The target is a serine/threonine protein phosphatase from Rhodospirillales.

Target sequence: MATAHSEVFGRLEWARRVWCLGAIHADLARLTGVHDALAARLRPGDRLVYLGNMIGHGPAAVDTIDELLAFRRHFLALPGMEPWDIVHLRGAQEEMWTKLAQLQFAPNPREVLAWMIGQGVGATIRSYGIDPDSGFGHCRDGVLAITRWTARLMQAVHDRPGHDEILSGLRRYATTGPAGLLFVNAGLDTGRPLSEQRDTFWWGSGTGFPAEGPAYGDFRLIVRGFDRAGGGPRLGPHRATVDGGCGFGGKLVAACFEPDGTVADWLEI

Starting nanobody, numbered sequentially along its chain: QVQLVESGGGLVQVGGSLRLSCVVSGSNFGGMIIGWYRQAPGKRREMVADIDFFGDTDYAGSVKGRFTISRDNAKKTSYLQMNNVKPEDTGVYYCRLMFTDDYWGQGTQVTVSS

Backbone model:
Amino acid sequence: MATAHSEVFGRLEWARRVWCLGAIHADLARLTGVHDALAARLRPGDRLVYLGNMIGHGPAAVDTIDELLAFRRHFLALPGMEPWDIVHLRGAQEEMWTKLAQLQFAPNPREVLAWMIGQGVGATIRSYGIDPDSGFGHCRDGVLAITRWTARLMQAVHDRPGHDEILSGLRRYATTGPAGLLFVNAGLDTGRPLSEQRDTFWWGSGTGFPAEGPAYGDFRLIVRGFDRAGGGPRLGPHRATVDGGCGFGGKLVAACFEPDGTVADWLEI
Amino acid sequence: QVQLVESGGGLVQVGGSLRLSCVVSGSNFGGMIIGWYRQAPGKRREMVADIDFFGDTDYAGSVKGRFTISRDNAKKTSYLQMNNVKPEDTGVYYCRLMFTDDYWGQGTQVTVSS
Repeated sequence: MATAHSEVFGRLEWARRVWCLGAIHADLARLTGVHDALAARLRPGDRLVYLGNMIGHGPAAVDTIDELLAFRRHFLALPGMEPWDIVHLRGAQEEMWTKLAQLQFAPNPREVLAWMIGQGVGATIRSYGIDPDSGFGHCRDGVLAITRWTARLMQAVHDRPGHDEILSGLRRYATTGPAGLLFVNAGLDTGRPLSEQRDTFWWGSGTGFPAEGPAYGDFRLIVRGFDRAGGGPRLGPHRATVDGGCGFGGKLVAACFEPDGTVADWLEI
Repeated sequence: QVQLVESGGGLVQVGGSLRLSCVVSGSNFGGMIIGWYRQAPGKRREMVADIDFFGDTDYAGSVKGRFTISRDNAKKTSYLQMNNVKPEDTGVYYCRLMFTDDYWGQGTQVTVSS
């Protein structure tokens, strides 16, 4: 049975408005700009959701996490804000980062590492002061060598105050409740109930996320933070994409929704 | 270019077994997430099983315990072993490759006869 502080999802019940940020991809400058703008715009009863893919591709993953932690402290210092009013969603980048710690258990560790590096994880490894290519030699040398390499990587994360905490607190989705808003990283499988989605939130369902698509259950609006196709931000009757291509030459989008799906504010920086 | 070719479909009697294959070309197979989906006439396409790049599997409730997904990286092939088939398993079965883009095969027909 889920509680108000469920480990699976963020509960945003009684939100007056929900601010959300699309994929950041370690673009520190754009994130800082959005945080500066948010500091002037946050109101009592607002909630904040980061829609995943906060790291990956860009060079500044460590500094980006530090900035997320700093803004979390700012947010929680505002009157009436509670720890559950700010939510960080898991995206594909955070999922791959988490799985990398278990590389020694992959059936083909070298191929998995090569794929992860090519999907943006290489930049994250490098930001923690480790050469991503050094892992290939460890993969050649066997399970103990791989384990020493992943242990070094995880120690680098542990040595940064708050990094373990934020990465362990990621939610799969967030919602204001039935008949309200649903926040996800990249999409979901509309043929499955929320409790059975598992990892489709960040890998996708294979049916896409068309702006003109039908409602999912009783939700007024489903908001995603990452469009792998790079189609830019879009608003439809039941779907919203809050992704301007940040990390790939585009802007970082932050959008504010009321629980009825109305757009209250919109930033692109 | 990534190409997915399903095979192994056909007629099977209720309670019987069938093994579907999906051969993948033009990709880094070892880093891929592979899924099997099916579509019955008049119904939406639904997930049947998937297997990630660590070998972790997931199954739809309707097939759990009866179907097994696997992969053979040397042959760049995913298999769906279908045991104790039921009439509701009838449909077109599709292989899906999940990474930066979604890729689908053309599908293979499975028909369960009583």

All structures and binding outcomes here are computed; none is measured.

## Positions 30, 96 and 102

Problem: What happens when the binder takes glycine 30 to histidine in CDR1, with arginine 96 to lysine and aspartate 102 to leucine in CDR3?

Solution: Predicted affinity decreases, so the starting design remains the parent, the best so far. In it, Arg96 hydrogen-bonds to target Ser205's backbone and Asp102 forms a salt bridge with target Arg228. Leucine cannot make that bridge, but the mutant has no reliable placement, leaving the cause uncertain.

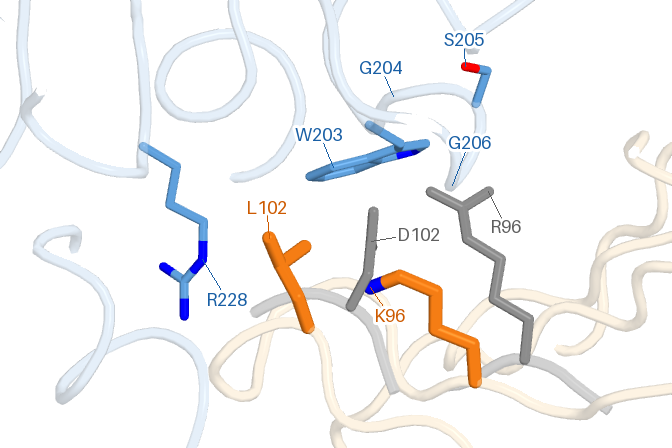
Arginine 96 to lysine and aspartate 102 to leucine near target Ser205 and Arg228, with old side chains gray, new ones orange and target residues blue. Only one of the repeated predictions is pictured each time, with dashes for its possible hydrogen bonds; a bond that most other predictions lack is treated as absent in the text.

## Positions 32, 52 and 101

Problem: What about methionine 32 to serine, aspartate 52 to asparagine and aspartate 101 to valine, one in each CDR?

Solution: The set is predicted to be advantageous and becomes the parent. Binder positions 52 and 56 lose their salt bridges to target Lys99, while Asn28 and Arg96 gain hydrogen bonds to the target backbone at Glu111 and Trp203, respectively. Those bridges seem dispensable, though no single mutation can take credit.

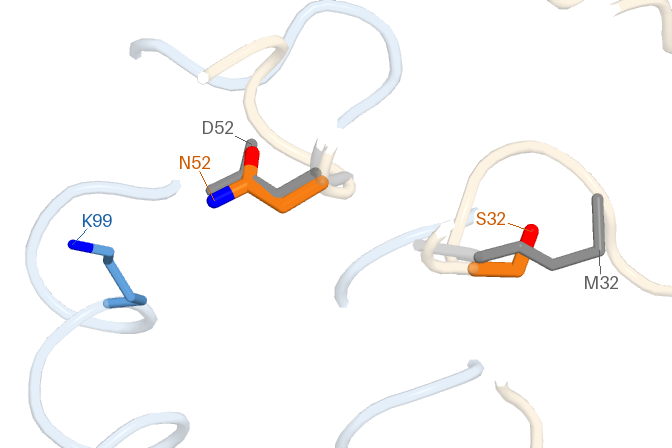
Aspartate 52 to asparagine and methionine 32 to serine, with target Lys99.

## Positions 30, 33 and 101

Problem: How do glycine 30 to phenylalanine and isoleucine 33 to phenylalanine in CDR1 fare with valine 101 to glycine in CDR3?

Solution: They are predicted to be damaging. Phe30 rests against target Glu111 and Trp115, and position 33 still meets target Trp203. However, the binder shifts and loses hydrogen bonds from its Asn28 and Tyr37, which may outweigh the added packing.

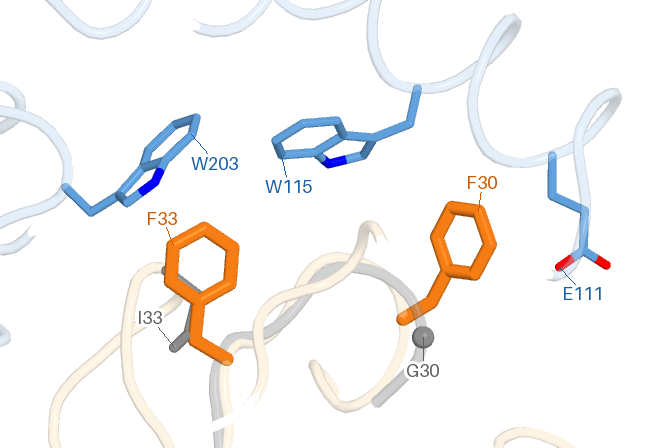
Glycine 30 to phenylalanine and isoleucine 33 to phenylalanine near target Glu111, Trp115 and Trp203, with the old binder overlaid on the new pose.

## Positions 31 and 54

Problem: What follows from glycine 31 to serine in CDR1 and phenylalanine 54 to tyrosine in CDR2?

Solution: Predicted affinity decreases sharply. The parent's Gly31 grazes target Glu111, Val112 and Trp115, while its Phe54 lies against target Lys99, Gln102, Phe105 and Ala106. Either site might be crowded by extra atoms, but the mutant cannot be placed with confidence.

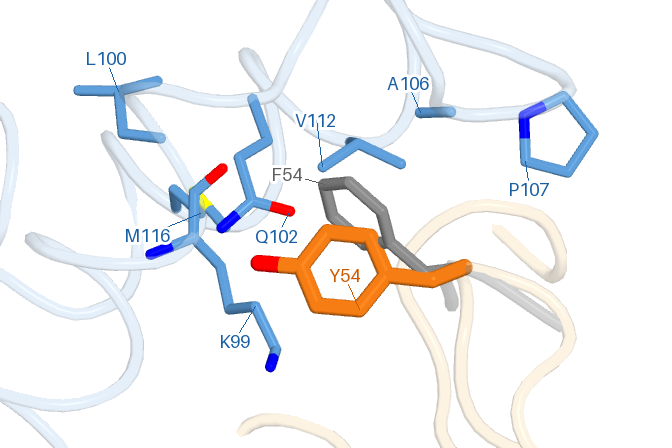
Phenylalanine 54 to tyrosine, overlaid on the parent's pose, near target Lys99, Gln102 and Ala106.

## Position 55

Problem: What does glycine 55 to glutamate do in CDR2?

Solution: Predicted affinity increases, and the mutation is kept. Glycine makes no lasting contact, whereas Glu55 leans on target Pro107. No salt bridge appears, so the benefit plausibly comes from the side chain's carbons meeting the proline ring.

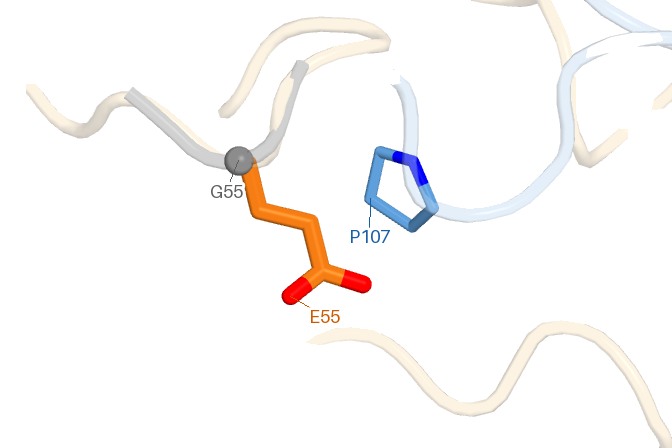
Glycine 55 to glutamate beside target Pro107.

## Positions 30 and 32

Problem: How does CDR1 respond to glycine 30 to tyrosine and serine 32 to phenylalanine?

Solution: The pair is predicted to be severely damaging. The parent's Gly30 brushes target Asn108, Glu111 and Val112, and its Ser32 just reaches target Trp115. Two rings may be too bulky here, though there is no dependable pose to confirm it.

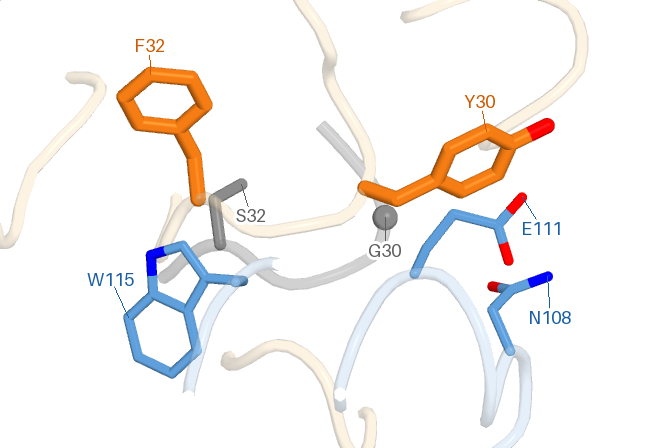
Glycine 30 to tyrosine and serine 32 to phenylalanine near target Asn108, Glu111 and Trp115.

## Positions 31, 54 and 57

Problem: What if glycine 31 to arginine in CDR1 joins phenylalanine 54 to tyrosine and threonine 57 to alanine in CDR2?

Solution: Predicted affinity decreases greatly, and the binder's placement is uncertain. The parent's Thr57 hydrogen-bonds to target Arg198 through its backbone, which alanine retains. Suspicion therefore leans toward the long arginine beside the target helix, or the added hydroxyl at binder position 54.

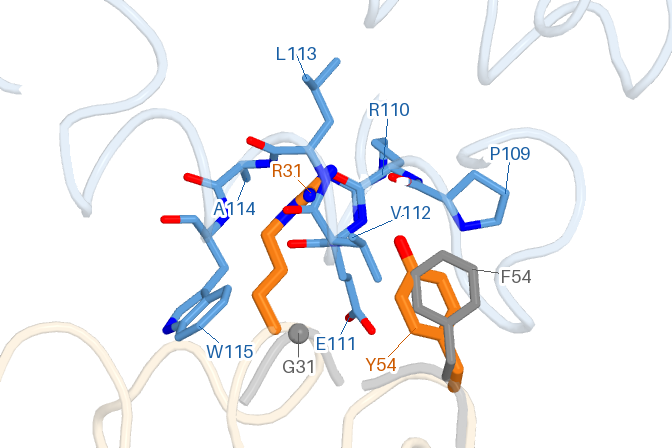
Phenylalanine 54 to tyrosine and glycine 31 to arginine, overlaid on the parent's pose, near target Lys99, Glu111 and Trp115.

## Position 31

Problem: What does glycine 31 to tyrosine do alone in CDR1?

Solution: It is predicted to be highly damaging, with no convincing pose. Binder Gly31 lies close to target Glu111, Val112 and Trp115. Every mutant replacing it so far fares badly, suggesting that the loop needs glycine's small size or backbone flexibility.

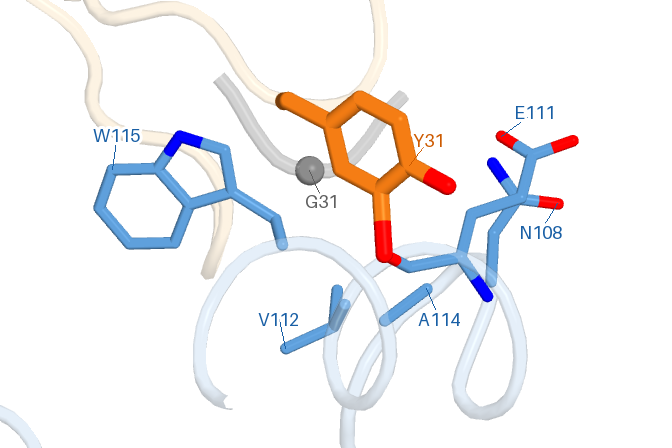
Glycine 31 to tyrosine beside target Glu111, Val112 and Trp115.

## Positions 98 and 99

Problem: What comes of methionine 98 to glycine and phenylalanine 99 to tyrosine in CDR3?

Solution: Predicted affinity increases, giving a new parent. Met98's contacts with target Trp203 and Arg228 disappear. But where Phe99 packs only against target Trp115, Tyr99 also reaches Ala92, Gln119, Trp203, Phe226 and Arg228, and its backbone hydrogen-bonds to that arginine. Binder Thr100 gains a hydrogen bond to target Gln119. Removing methionine may make room for the ring, although this mutant cannot separate the two effects.

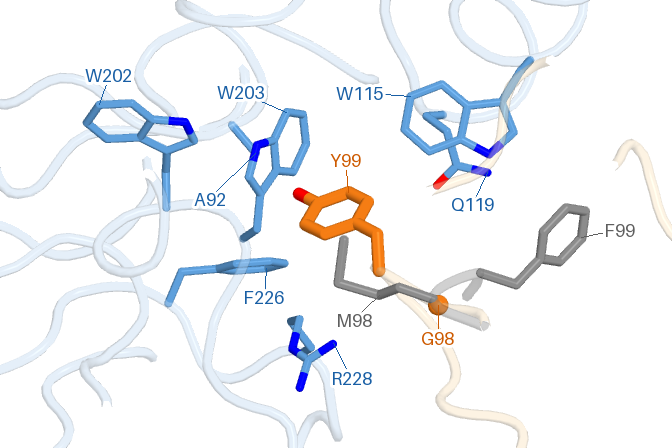
Phenylalanine 99 to tyrosine and methionine 98 to glycine near target Trp115, Trp203 and Arg228, with the old binder overlaid on the new pose.

## Position 58

Problem: How does aspartate 58 to histidine fare in CDR2?

Solution: Predicted affinity decreases steeply. Asp58 forms salt bridges with target Arg192 and Arg198; histidine still touches Arg198 but makes neither bridge. Binder Tyr37 and Tyr59 lose hydrogen bonds too. The paired arginines appear to need a negative partner.

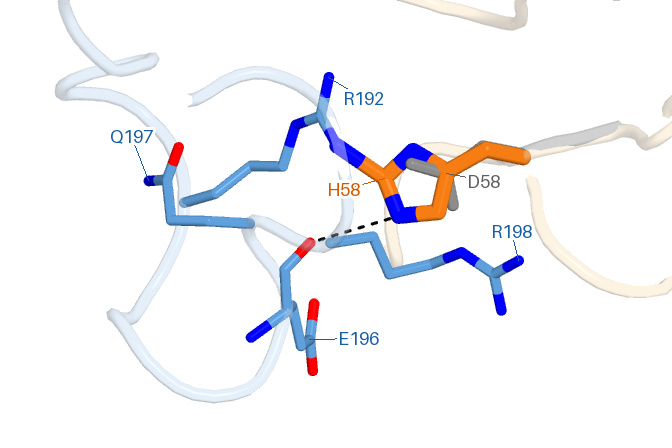
Aspartate 58 to histidine near target Arg192 and Arg198.

## Position 99

Problem: What is the effect of tyrosine 99 to leucine in CDR3?

Solution: The mutation is predicted to be very damaging. Leucine keeps the backbone hydrogen bond and still meets target Trp115 and Trp203, but no longer packs against Ala92, Gln119, Phe226 or Arg228. A smaller hydrophobic side chain apparently underfills this pocket.

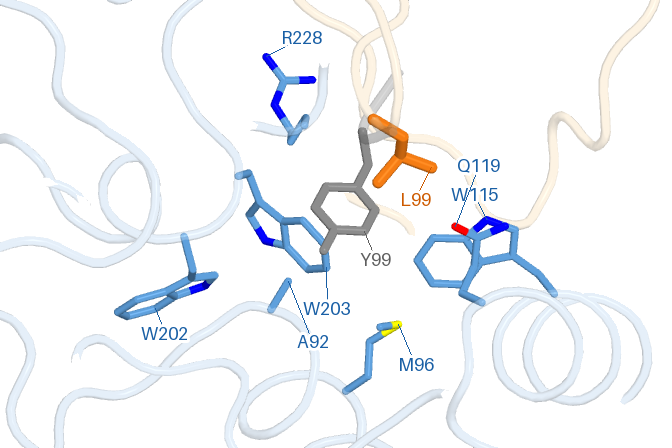
Tyrosine 99 to leucine among target Ala92, Trp115, Gln119 and Trp203.

## Positions 31, 54 and 58

Problem: What about glycine 31 to tyrosine in CDR1, with phenylalanine 54 to tryptophan and aspartate 58 to glutamate in CDR2?

Solution: Predicted affinity decreases drastically, and no trustworthy pose emerges. Binder Tyr31 alone already has this effect, so we learn little about a larger ring beside target Lys99 or a longer acid beside target Arg192 and Arg198.

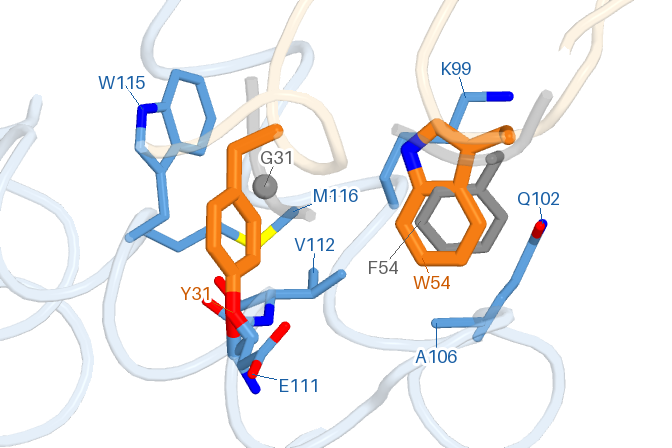
Phenylalanine 54 to tryptophan and glycine 31 to tyrosine near target Lys99, Val112 and Trp115.

## Positions 55 and 99

Problem: What happens with two reversions, glutamate 55 to glycine in CDR2 and tyrosine 99 to phenylalanine in CDR3?

Solution: Together they are predicted to be damaging. Gly55 gives up target Pro107, while Phe99 holds all of tyrosine's partners except target Phe226. Since Glu55 helps on its own, its removal may explain some or all of the decline.

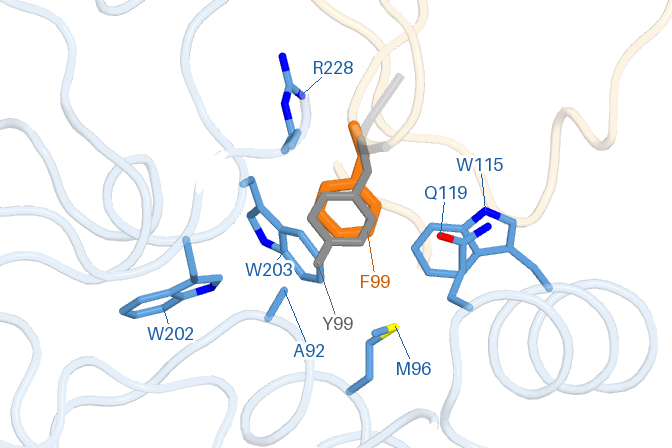
Tyrosine 99 to phenylalanine among target Ala92, Trp115, Trp203 and Arg228.

## Positions 30, 32 and 99

Problem: What if tyrosine 99 to phenylalanine instead accompanies glycine 30 to valine and serine 32 to glutamine in CDR1?

Solution: Predicted affinity decreases. Val30 settles against target Glu111 and Val112, but Gln32 finds no steady partner and binder Asn28 loses its hydrogen bond. Phe99 gains target Met96 while losing packing against Ala92, Phe226 and Arg228. Either loop could be responsible.

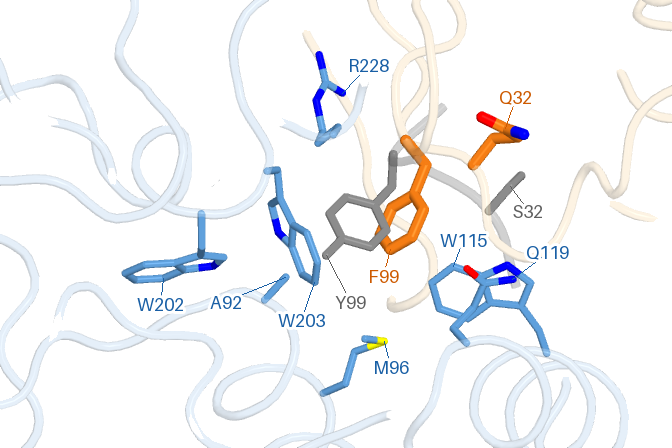
Tyrosine 99 to phenylalanine and serine 32 to glutamine, with target Met96, Trp115 and Trp203.

## Position 53

Problem: What does phenylalanine 53 to leucine do in CDR2?

Solution: It is predicted to be strongly damaging. Phe53 spans target Lys99, Val112, Trp115, Met116 and Trp203, whereas leucine reaches only Val112 and Trp115. Covering this largely hydrophobic patch probably takes the breadth of a ring.

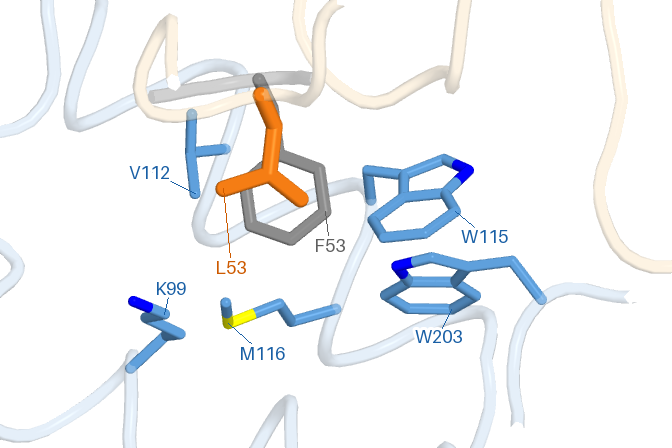
Phenylalanine 53 to leucine among target Lys99, Val112, Trp115, Met116 and Trp203.

## Positions 54, 96 and 99

Problem: How does phenylalanine 54 to tyrosine in CDR2 fare with arginine 96 to isoleucine and tyrosine 99 to lysine in CDR3?

Solution: Predicted affinity decreases sharply. Tyr54 keeps its packing and adds a hydrogen bond to target Lys99's backbone, while Ile96 only skims target Gly206. The binder's new Lys99 forms a salt bridge with target Asp199 but retains only Trp203 of tyrosine's partners. Binder Thr100 and Asp102 also lose their polar links, so the cost seems to lie in CDR3.

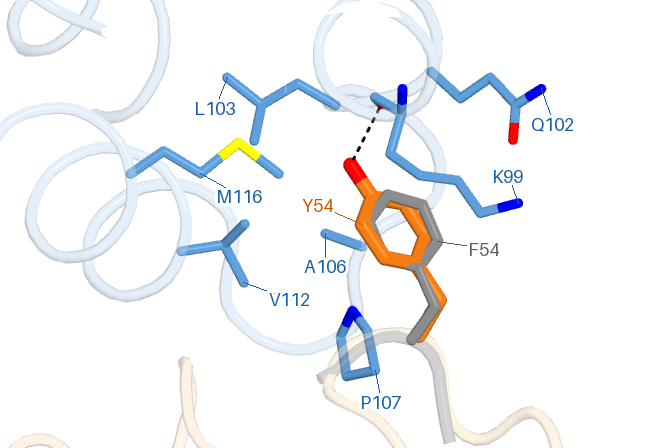
Phenylalanine 54 to tyrosine near target Lys99, Gln102 and Ala106.

## What the target wants

The best design overall is: QVQLVESGGGLVQVGGSLRLSCVVSGSNFGGSIIGWYRQAPGKRREMVADINFFEDTDYAGSVKGRFTISRDNAKKTSYLQMNNVKPEDTGVYYCRLGYTVDYWGQGTQVTVSS

Its predicted affinity is far above the starting design's. It carries methionine 32 to serine, aspartate 52 to asparagine, glycine 55 to glutamate, methionine 98 to glycine, phenylalanine 99 to tyrosine and aspartate 101 to valine.

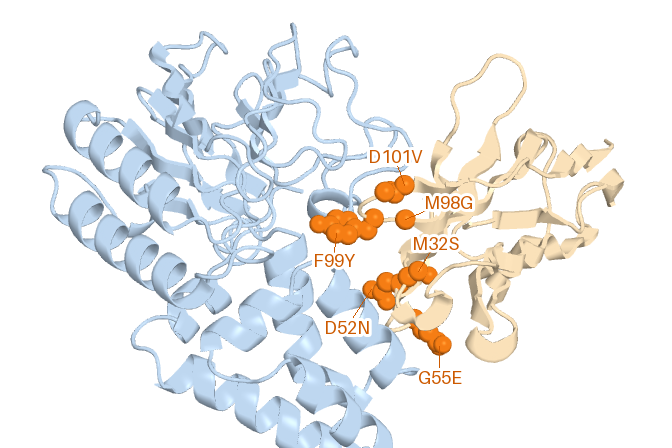
The final complex, with the target pale blue, the binder pale orange and side chains that differ from the start as orange spheres.

The predictions favor aromatic rings at binder positions 53 and 99, best supplied here by phenylalanine and tyrosine, against target Trp115 and Trp203. They favor aspartate at 58, facing target Arg192 and Arg198, glutamate at 55 against target Pro107, and glycine at 31 beside the target helix. Binder Phe54 adds packing, though its replacements are never tested alone.

They disfavor leucine in place of the ring at 53 or 99, loss of the negative charge at 58, and added bulk in CDR1, most clearly at 31. A new hydrogen bond or salt bridge seems a poor trade for broad aromatic packing on this target.